The starting design is an 81-residue helical minibinder that lays its third helix against a bacterial HTH arsR-type domain-containing protein. All structures and binding effects described here come from computer models, and none has been tested in the lab.

Target sequence: MTRSLQIKAMASEVRLSILRYLAQAKQHFGHQWSADPETFGVCMTLIAEMLEVSQPTASRHLDILRQAGFITVRRHQKWSYCQRNEAGIQDYLAWLQQQLALPGAAAAANAASGRSPGQTAFRA

Starting binder: GKVSRKEIEDFFKEKIGAKDDKVLKNLIKLLAKAANRKKMDEAYAEYIVDEIAKAYAPGYSEKDDDKLFEEFKKFVKKVKN

Here is the predicted structure of the unmutated complex.
């Protein structure tokens, strides 16, 4: 179930742009005064303005990214702030590398699970 | 037709005593751009006004945020007429 949501979330140039903007949040949203855009997150209305879309449209894109585990959203006062979830993105990339039979995916997946390559978890 | 950055600076100086500095000038630049669009995104503009108030009017209540933005909208409408 989660992998279907992740594939859907990545199948949009708009949502990829959101992830890229959030990767350089200080550069793109340095005018956010009251909360550091890099460490606290970027207000949703600023993301909507950057994308030149309506608030409901931006909210829909951000919810798709949140459900896929690629961003987190926190509410502070009356505003919602979005931040990349690097662990979720890295987990998806490792899974995708494995699906595409690319080298390195097994090592990343084993490190995440705490097992060495070529072994199953919970060895007696 | 349009509202100038200086008019917006004067508005915030009068309403909350905001002093002119580099941060305020940048926020006002963004706010002027939003205010001069045909289809201003009010949530975006309100967020910027709220940021100005937080930075330059410490101790204002969150209830006063809506009041300041409503005054700003009336000001822009008056200037653009």
């Amino acid at each position: 179930m989660t992998r279907s949501l992740q594939i859907k979330a990545m199948a949009s140039e708009v949502r990829l742009s959101i992830l890229r903007y959030l990767a350089q949040a200080k550069q793109h949203f340095g005018h956010q005064w009251s909360a550091d855009p890099e460490t606290f997150g970027v207000c949703m209305t600023l993301i909507a303005e950057m994308l030149e879309v309506s608030q409901p449209t931006a909210s829909r894109h951000l919810d798709i990214l949140r459900q896929a585990g690629f961003i987190t959203v926190r509410r502070h006062q009356k505003w919602s702030y979005c931040q990349r979830n690097e662990a979720g993105i890295q987990d998806y990339l490792a899974w995708l590398q494995q699906q595409l039979a690319l080298p390195g995916a097994a090592a990343a997946a084993n490190a995440a699970s705490g097992r060495s390559p070529g072994q199953t978890a919970f060895r007696a | 037709g349009k509202v100038s950055r200086k008019e917006i600076e004067d508005f915030f100086k009068e309403k909350i005593g905001a002093k002119d500095d580099k941060v305020l000038k940048n926020l006002i630049k963004l706010l002027a751009k939003a205010a001069n669009r045909k289809k201003m995104d009010e949530a975006y503009a309100e967020y910027i006004v709220d940021e100005i108030a937080k930075a330059y009017a410490p101790g204002y209540s969150e209830k006063d945020d809506d009041k300041l933005f409503e005054e700003f909208k009336k000001f822009v409408k008056k200037v653009k007429n």

Along the binder's helix 3, Tyr44 meets target Thr45, Leu46 and Glu49, while Tyr47 lies among target Gln32, Cys43, Thr45, Leu46 and Trp79. Binder Glu51 and Ala55, together with Val23, Leu27 and Leu30 from helix 2, face the target loop running from His31 to Ser34. Salt bridges join binder Arg37 to target Glu49, and binder Glu46 and Asp66 to target Lys78. Each candidate makes one change to the working design, meaning the best design so far.

Problem: Is there any binding benefit from Y47N?

Solution: None, it is a predicted liability. The tyrosine ring on helix 3 touches five target residues, including the hydrophobic Leu46 and Trp79. With asparagine, the model finds no reliable placement for the binder, probably because a small polar amide cannot cover that surface.

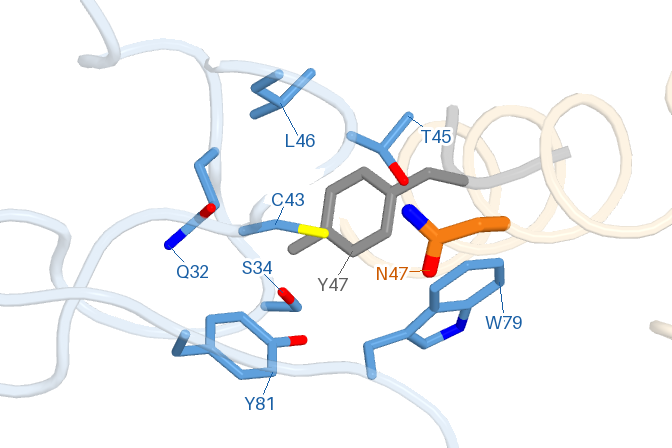
Y47N near target Cys43, Thr45, Leu46 and Trp79, with the old side chain in gray, the new one in orange and target residues in blue. Dashes in these pictures mark polar contacts in a single prediction; the text counts only contacts that most of the models share.

Problem: Is the Y44S candidate a stronger binder than the working design?

Solution: No, it is predicted to be weaker. Binder Tyr44 rests against target Leu46 and Glu49 and makes a backbone hydrogen bond to Thr45. Serine leaves the binding arrangement uncertain, which suggests that the ring's bulk helps seat this end of helix 3.

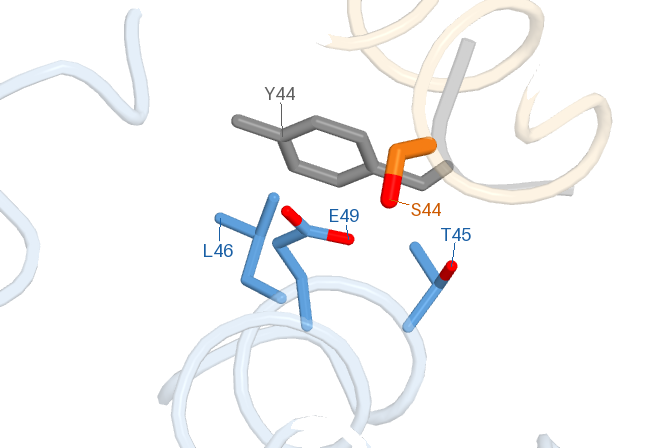
Y44S overlaid on the earlier design's pose, beside target Thr45, Leu46 and Glu49.

Problem: Is L30H likely to harm binding?

Solution: No, it is predicted to help. On helix 2, histidine lies against target His31 just as leucine does, and elsewhere binder Asp50 gains a salt bridge to target Lys78. A flat, polar ring may be a better partner for the target histidine than a branched hydrocarbon. L30H joins the working design.

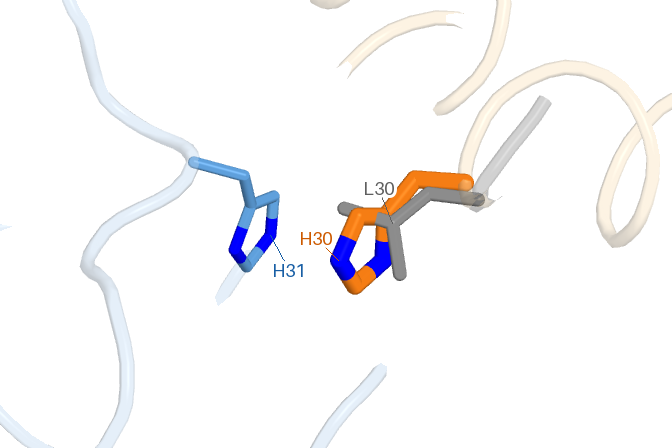
L30H beside target His31.

Problem: What is the predicted binding consequence of E46K?

Solution: Decline, and a steep one. Binder Glu46, on helix 3, pairs with target Lys78 and leans on Trp79. Lysine would turn that attraction into repulsion, a likely reason why the candidate has no dependable docked structure.

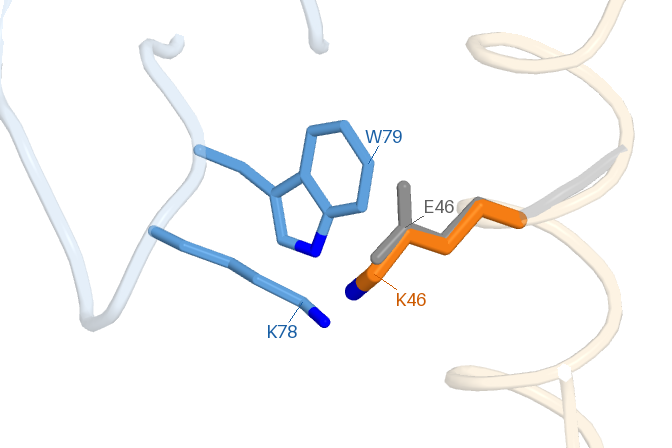
E46K overlaid on the earlier design's pose, with target Lys78 and Trp79.

Problem: Which binds more strongly, D50Q or the working design?

Solution: The working design, by a wide predicted margin. Binder Asp50, one helical turn from Glu46, forms a salt bridge with target Lys78. Glutamine is neutral and longer, and with it the model cannot settle on a complex. This comparison alone cannot separate the effect of charge from that of shape.

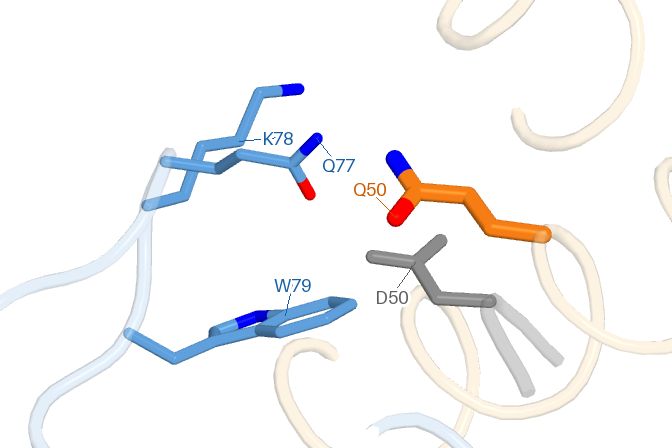
D50Q with target Gln77, Lys78 and Trp79.

Problem: Does A55D cost us anything in binding?

Solution: Yes, a large loss is predicted. The methyl group of binder Ala55, on helix 3, sits against target Trp33. Aspartate would press a water-loving charge onto that aromatic ring, which may be why no convincing pose emerges.

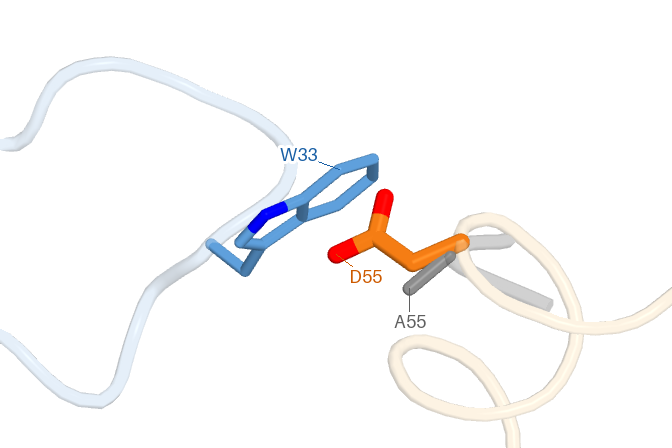
A55D overlaid on the earlier design's pose, next to target Trp33.

Problem: Does D50E bring any binding benefit?

Solution: None, it is a major predicted liability. Glutamate keeps the charge that binder Asp50 offers target Lys78 and adds only one methylene group, yet the binder's placement becomes unreliable. Negative charge alone is evidently insufficient here, and the contacts do not explain the size of the drop.

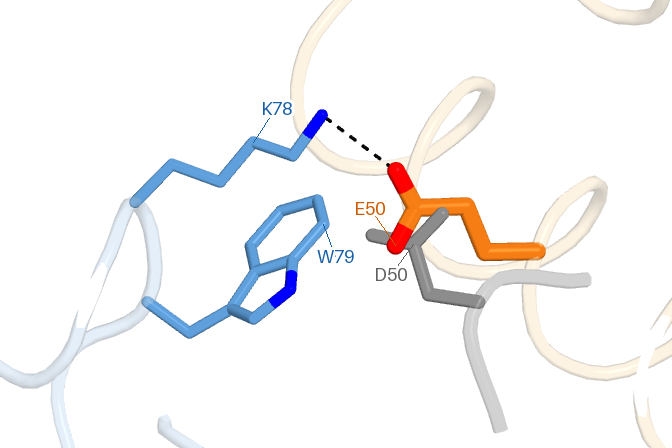
D50E with target Lys78 and Trp79.

Problem: Does the E51L candidate bind more strongly than the working design?

Solution: No, it is modelled as far weaker. From helix 3, binder Glu51 hydrogen-bonds to the backbone of target Trp33 and Ser34, and to the serine's side chain. Leucine's side chain can make none of these bonds, and the lack of a well-defined complex suggests that they anchor the binder to this loop.

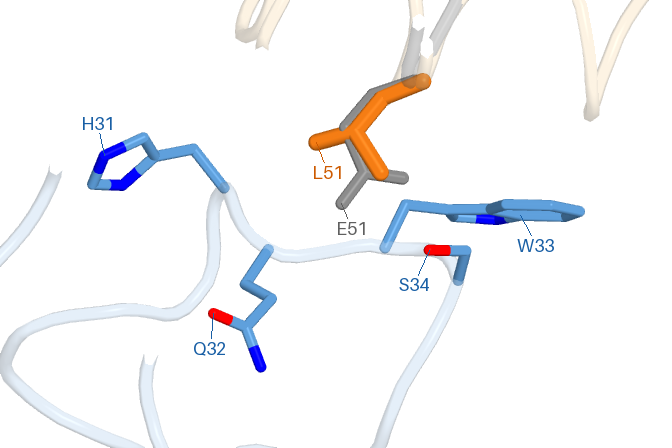
E51L overlaid on the earlier design's pose, with target His31, Gln32, Trp33 and Ser34.

Problem: Is Y47F likely to be harmful to binding?

Solution: No, a large gain is predicted. Phenylalanine keeps the tyrosine's contacts with target Cys43, Thr45, Leu46 and Trp79 and, relative to the working design, adds Gln32 and Tyr81. Elsewhere, binder Asp41 settles against target Gln55, while binder Glu51 loses its packing against target Trp33. Removing the hydroxyl plausibly lets the ring fit more snugly without burying a polar group. Y47F is carried forward.

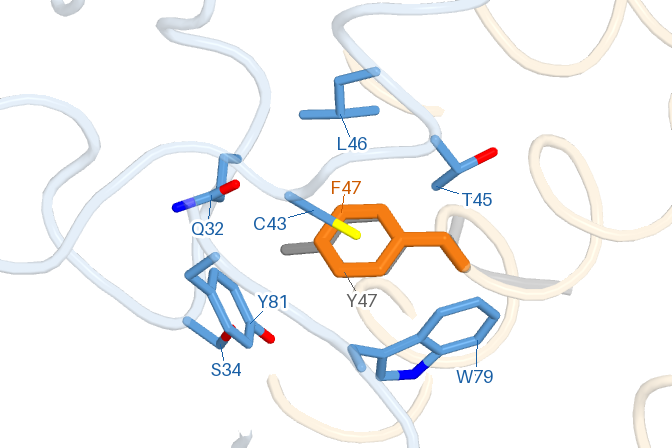
Y47F among target Gln32, Cys43, Thr45, Leu46, Trp79 and Tyr81.

Problem: What verdict describes the expected effect of Y44K on binding?

Solution: Decline. Lysine forms a salt bridge with target Glu49 but gives up the tyrosine's contact with Leu46 and the backbone hydrogen bond to Thr45. Binder Arg37 loses its own bridge to Glu49, and binder Leu27 parts from target His31. The new ion pair seems merely to replace an old one, at the expense of packing.

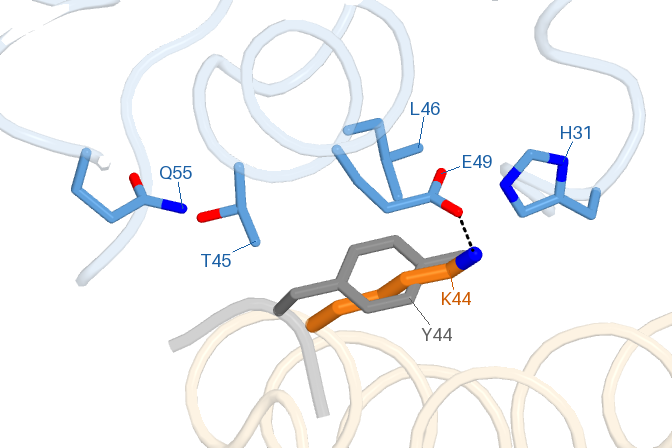
Y44K with target His31, Thr45, Leu46 and Glu49.

Problem: How does E62R rank against the working design?

Solution: They look equivalent in predicted binding. Binder Glu62, on helix 4, only grazes target Lys78. Arginine makes fuller contact with that lysine but brings two positive charges together, so the effects may cancel, or the position may matter little. The working design keeps Glu62.

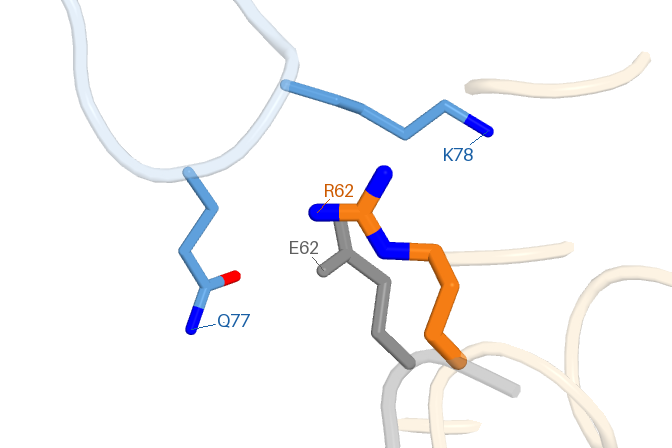
E62R near target Gln77 and Lys78.

Problem: Is there a binding cost to Y44A?

Solution: Yes, predicted binding falls. Alanine touches target Thr45 and Glu49, but the contact with Leu46 and the backbone hydrogen bond to Thr45 are gone. Serine, lysine and alanine all fall short here, suggesting that the ring both supplies packing and holds the backbone in position.

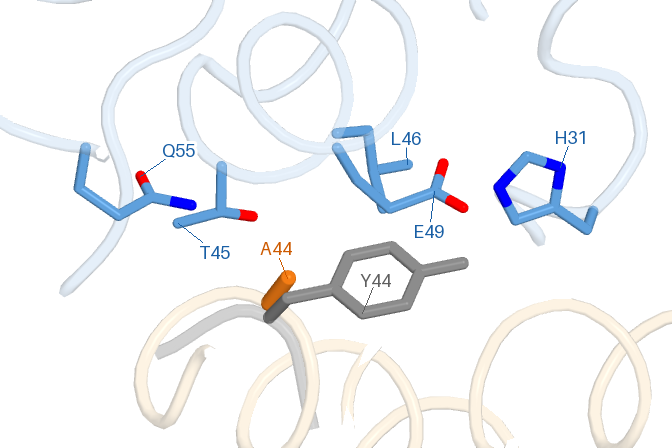
Y44A with target Thr45, Leu46 and Glu49.

Problem: Is anything gained in binding from V23A?

Solution: No, the model counts it as a liability. Binder Val23, on helix 2, rests on target Trp33, whereas alanine hardly reaches it. Trimming two methyl groups probably removes useful hydrophobic cover from the tryptophan.

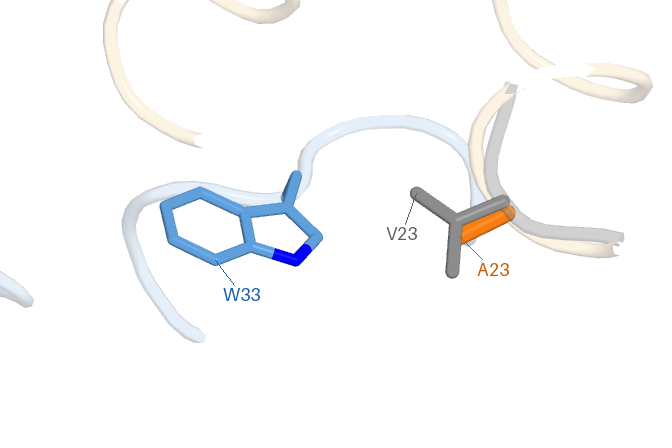
V23A beside target Trp33.

Problem: Is the K54M candidate a tighter binder than the working design?

Solution: No, it is computed to be weaker. In the working design, Lys54 on helix 3 lies along target Trp33 and Ser34, and methionine does the same. The contacts therefore do not explain the loss, although lysine's charged tip may suit the surroundings better.

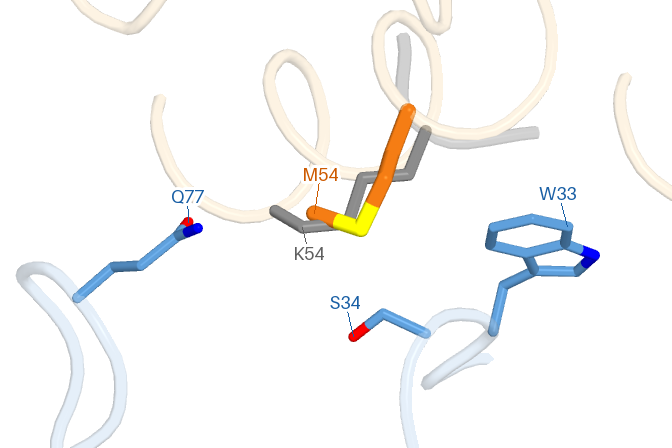
K54M with target Trp33, Ser34 and Gln77.

Problem: Should we expect D41S to hurt binding?

Solution: No, it is predicted to be beneficial. Binder Asp41, in the loop before helix 3, touches and hydrogen-bonds to target Gln55, but also sits near the like charge of target Glu49. Serine only brushes target Thr45, Glu49 and Gln55. Relief from repulsion appears to outweigh the lost contacts, and D41S enters the working design.

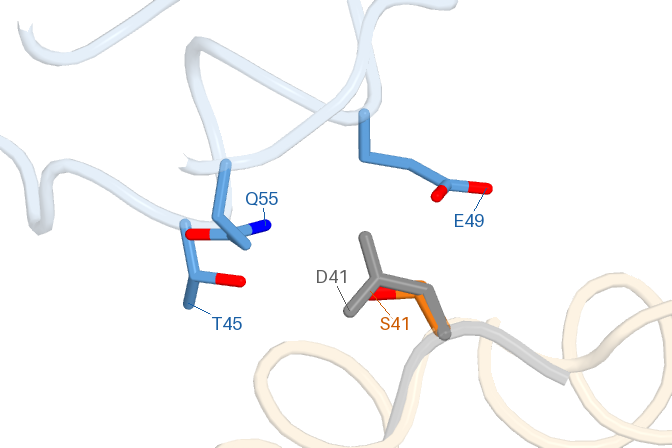
D41S near target Thr45, Glu49 and Gln55.

Problem: What does the model predict for binding with F47S?

Solution: Decline, by a large amount. Binder Phe47 touches six target residues, including the aromatic Trp79 and Tyr81. Serine would leave most of that space empty, which probably explains why the candidate cannot be docked with any certainty.

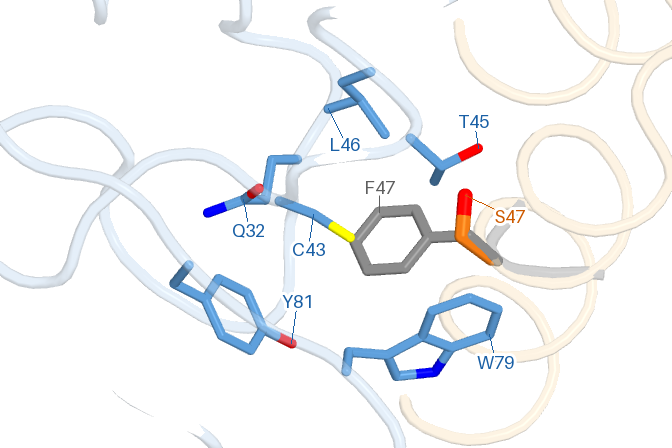
F47S overlaid on the earlier design's pose, among target Gln32, Cys43, Thr45, Leu46, Trp79 and Tyr81.

Problem: Which holds the target more strongly, D50K or the working design?

Solution: Neither, their predicted binding is about the same. Lysine gives up binder Asp50's salt bridge to target Lys78 and its hydrogen bond to target Trp79, and puts a like charge beside Lys78. Binder Asp66 loses its bridge to that residue too. The contacts do not explain why this is tolerated when glutamine and glutamate fare so badly. The working design now includes Y47F and D41S and may be more forgiving, but that idea is untested. Asp50 stays.

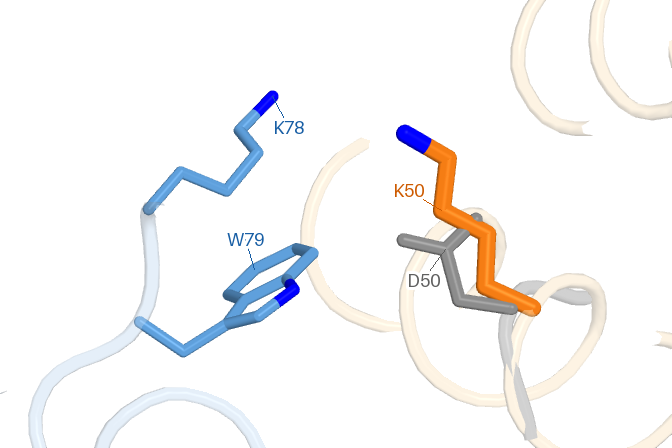
D50K with target Lys78 and Trp79.

Problem: Do we give up any binding with F47V?

Solution: Yes, a great deal, according to the model. Valine still touches target Cys43, Thr45, Leu46 and Trp79 but misses Gln32 and Tyr81. Binder Tyr44 also loses its backbone hydrogen bond to target Thr45, while binder Glu51 picks up a contact with target Gln32. Being hydrophobic seems insufficient at position 47 without the reach and flat face of a ring.

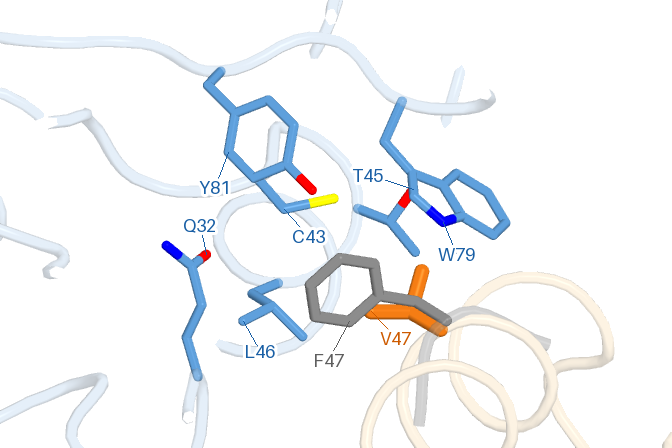
F47V among target Gln32, Cys43, Thr45, Leu46, Trp79 and Tyr81.

The best design of the series is L30H/D41S/Y47F. It is predicted to bind far better than the starting design, and its interface is modelled with confidence.

Final binder: GKVSRKEIEDFFKEKIGAKDDKVLKNLIKHLAKAANRKKMSEAYAEFIVDEIAKAYAPGYSEKDDDKLFEEFKKFVKKVKN

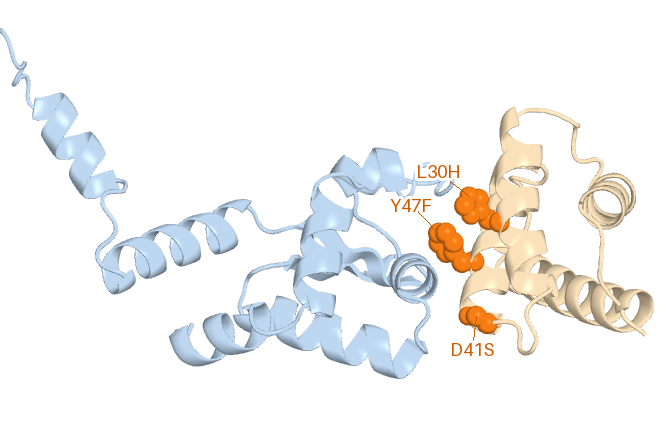
The final complex, with the target in pale blue, the binder in pale orange and the L30H/D41S/Y47F side chains as orange spheres.

The predictions favor a binder built around two aromatic residues on helix 3. Position 47 does best with phenylalanine, spanning the target patch around Cys43, Leu46, Trp79 and Tyr81, while tyrosine and smaller side chains fall well short. Position 44 favors tyrosine against target Leu46 and Glu49, with its backbone hydrogen bond to Thr45 intact.

At the target's His31 to Ser34 loop, the models prefer glutamate at binder position 51 for hydrogen bonding and histidine over leucine at 30. Around target Trp33, they favor binder Val23, Lys54 and Ala55. Shrinking the valine, swapping the lysine for methionine or putting an acid in place of the alanine all lower predicted binding.

Charge preferences are local. Near target Lys78, the predictions strongly favor glutamate over lysine at binder position 46, yet tolerate a reversal at 62. Aspartate is the cautious choice at 50, where the results follow no simple charge rule. Near target Glu49, they favor neutral serine over aspartate at binder position 41, suggesting that avoiding a like charge there is worth more than a hydrogen bond.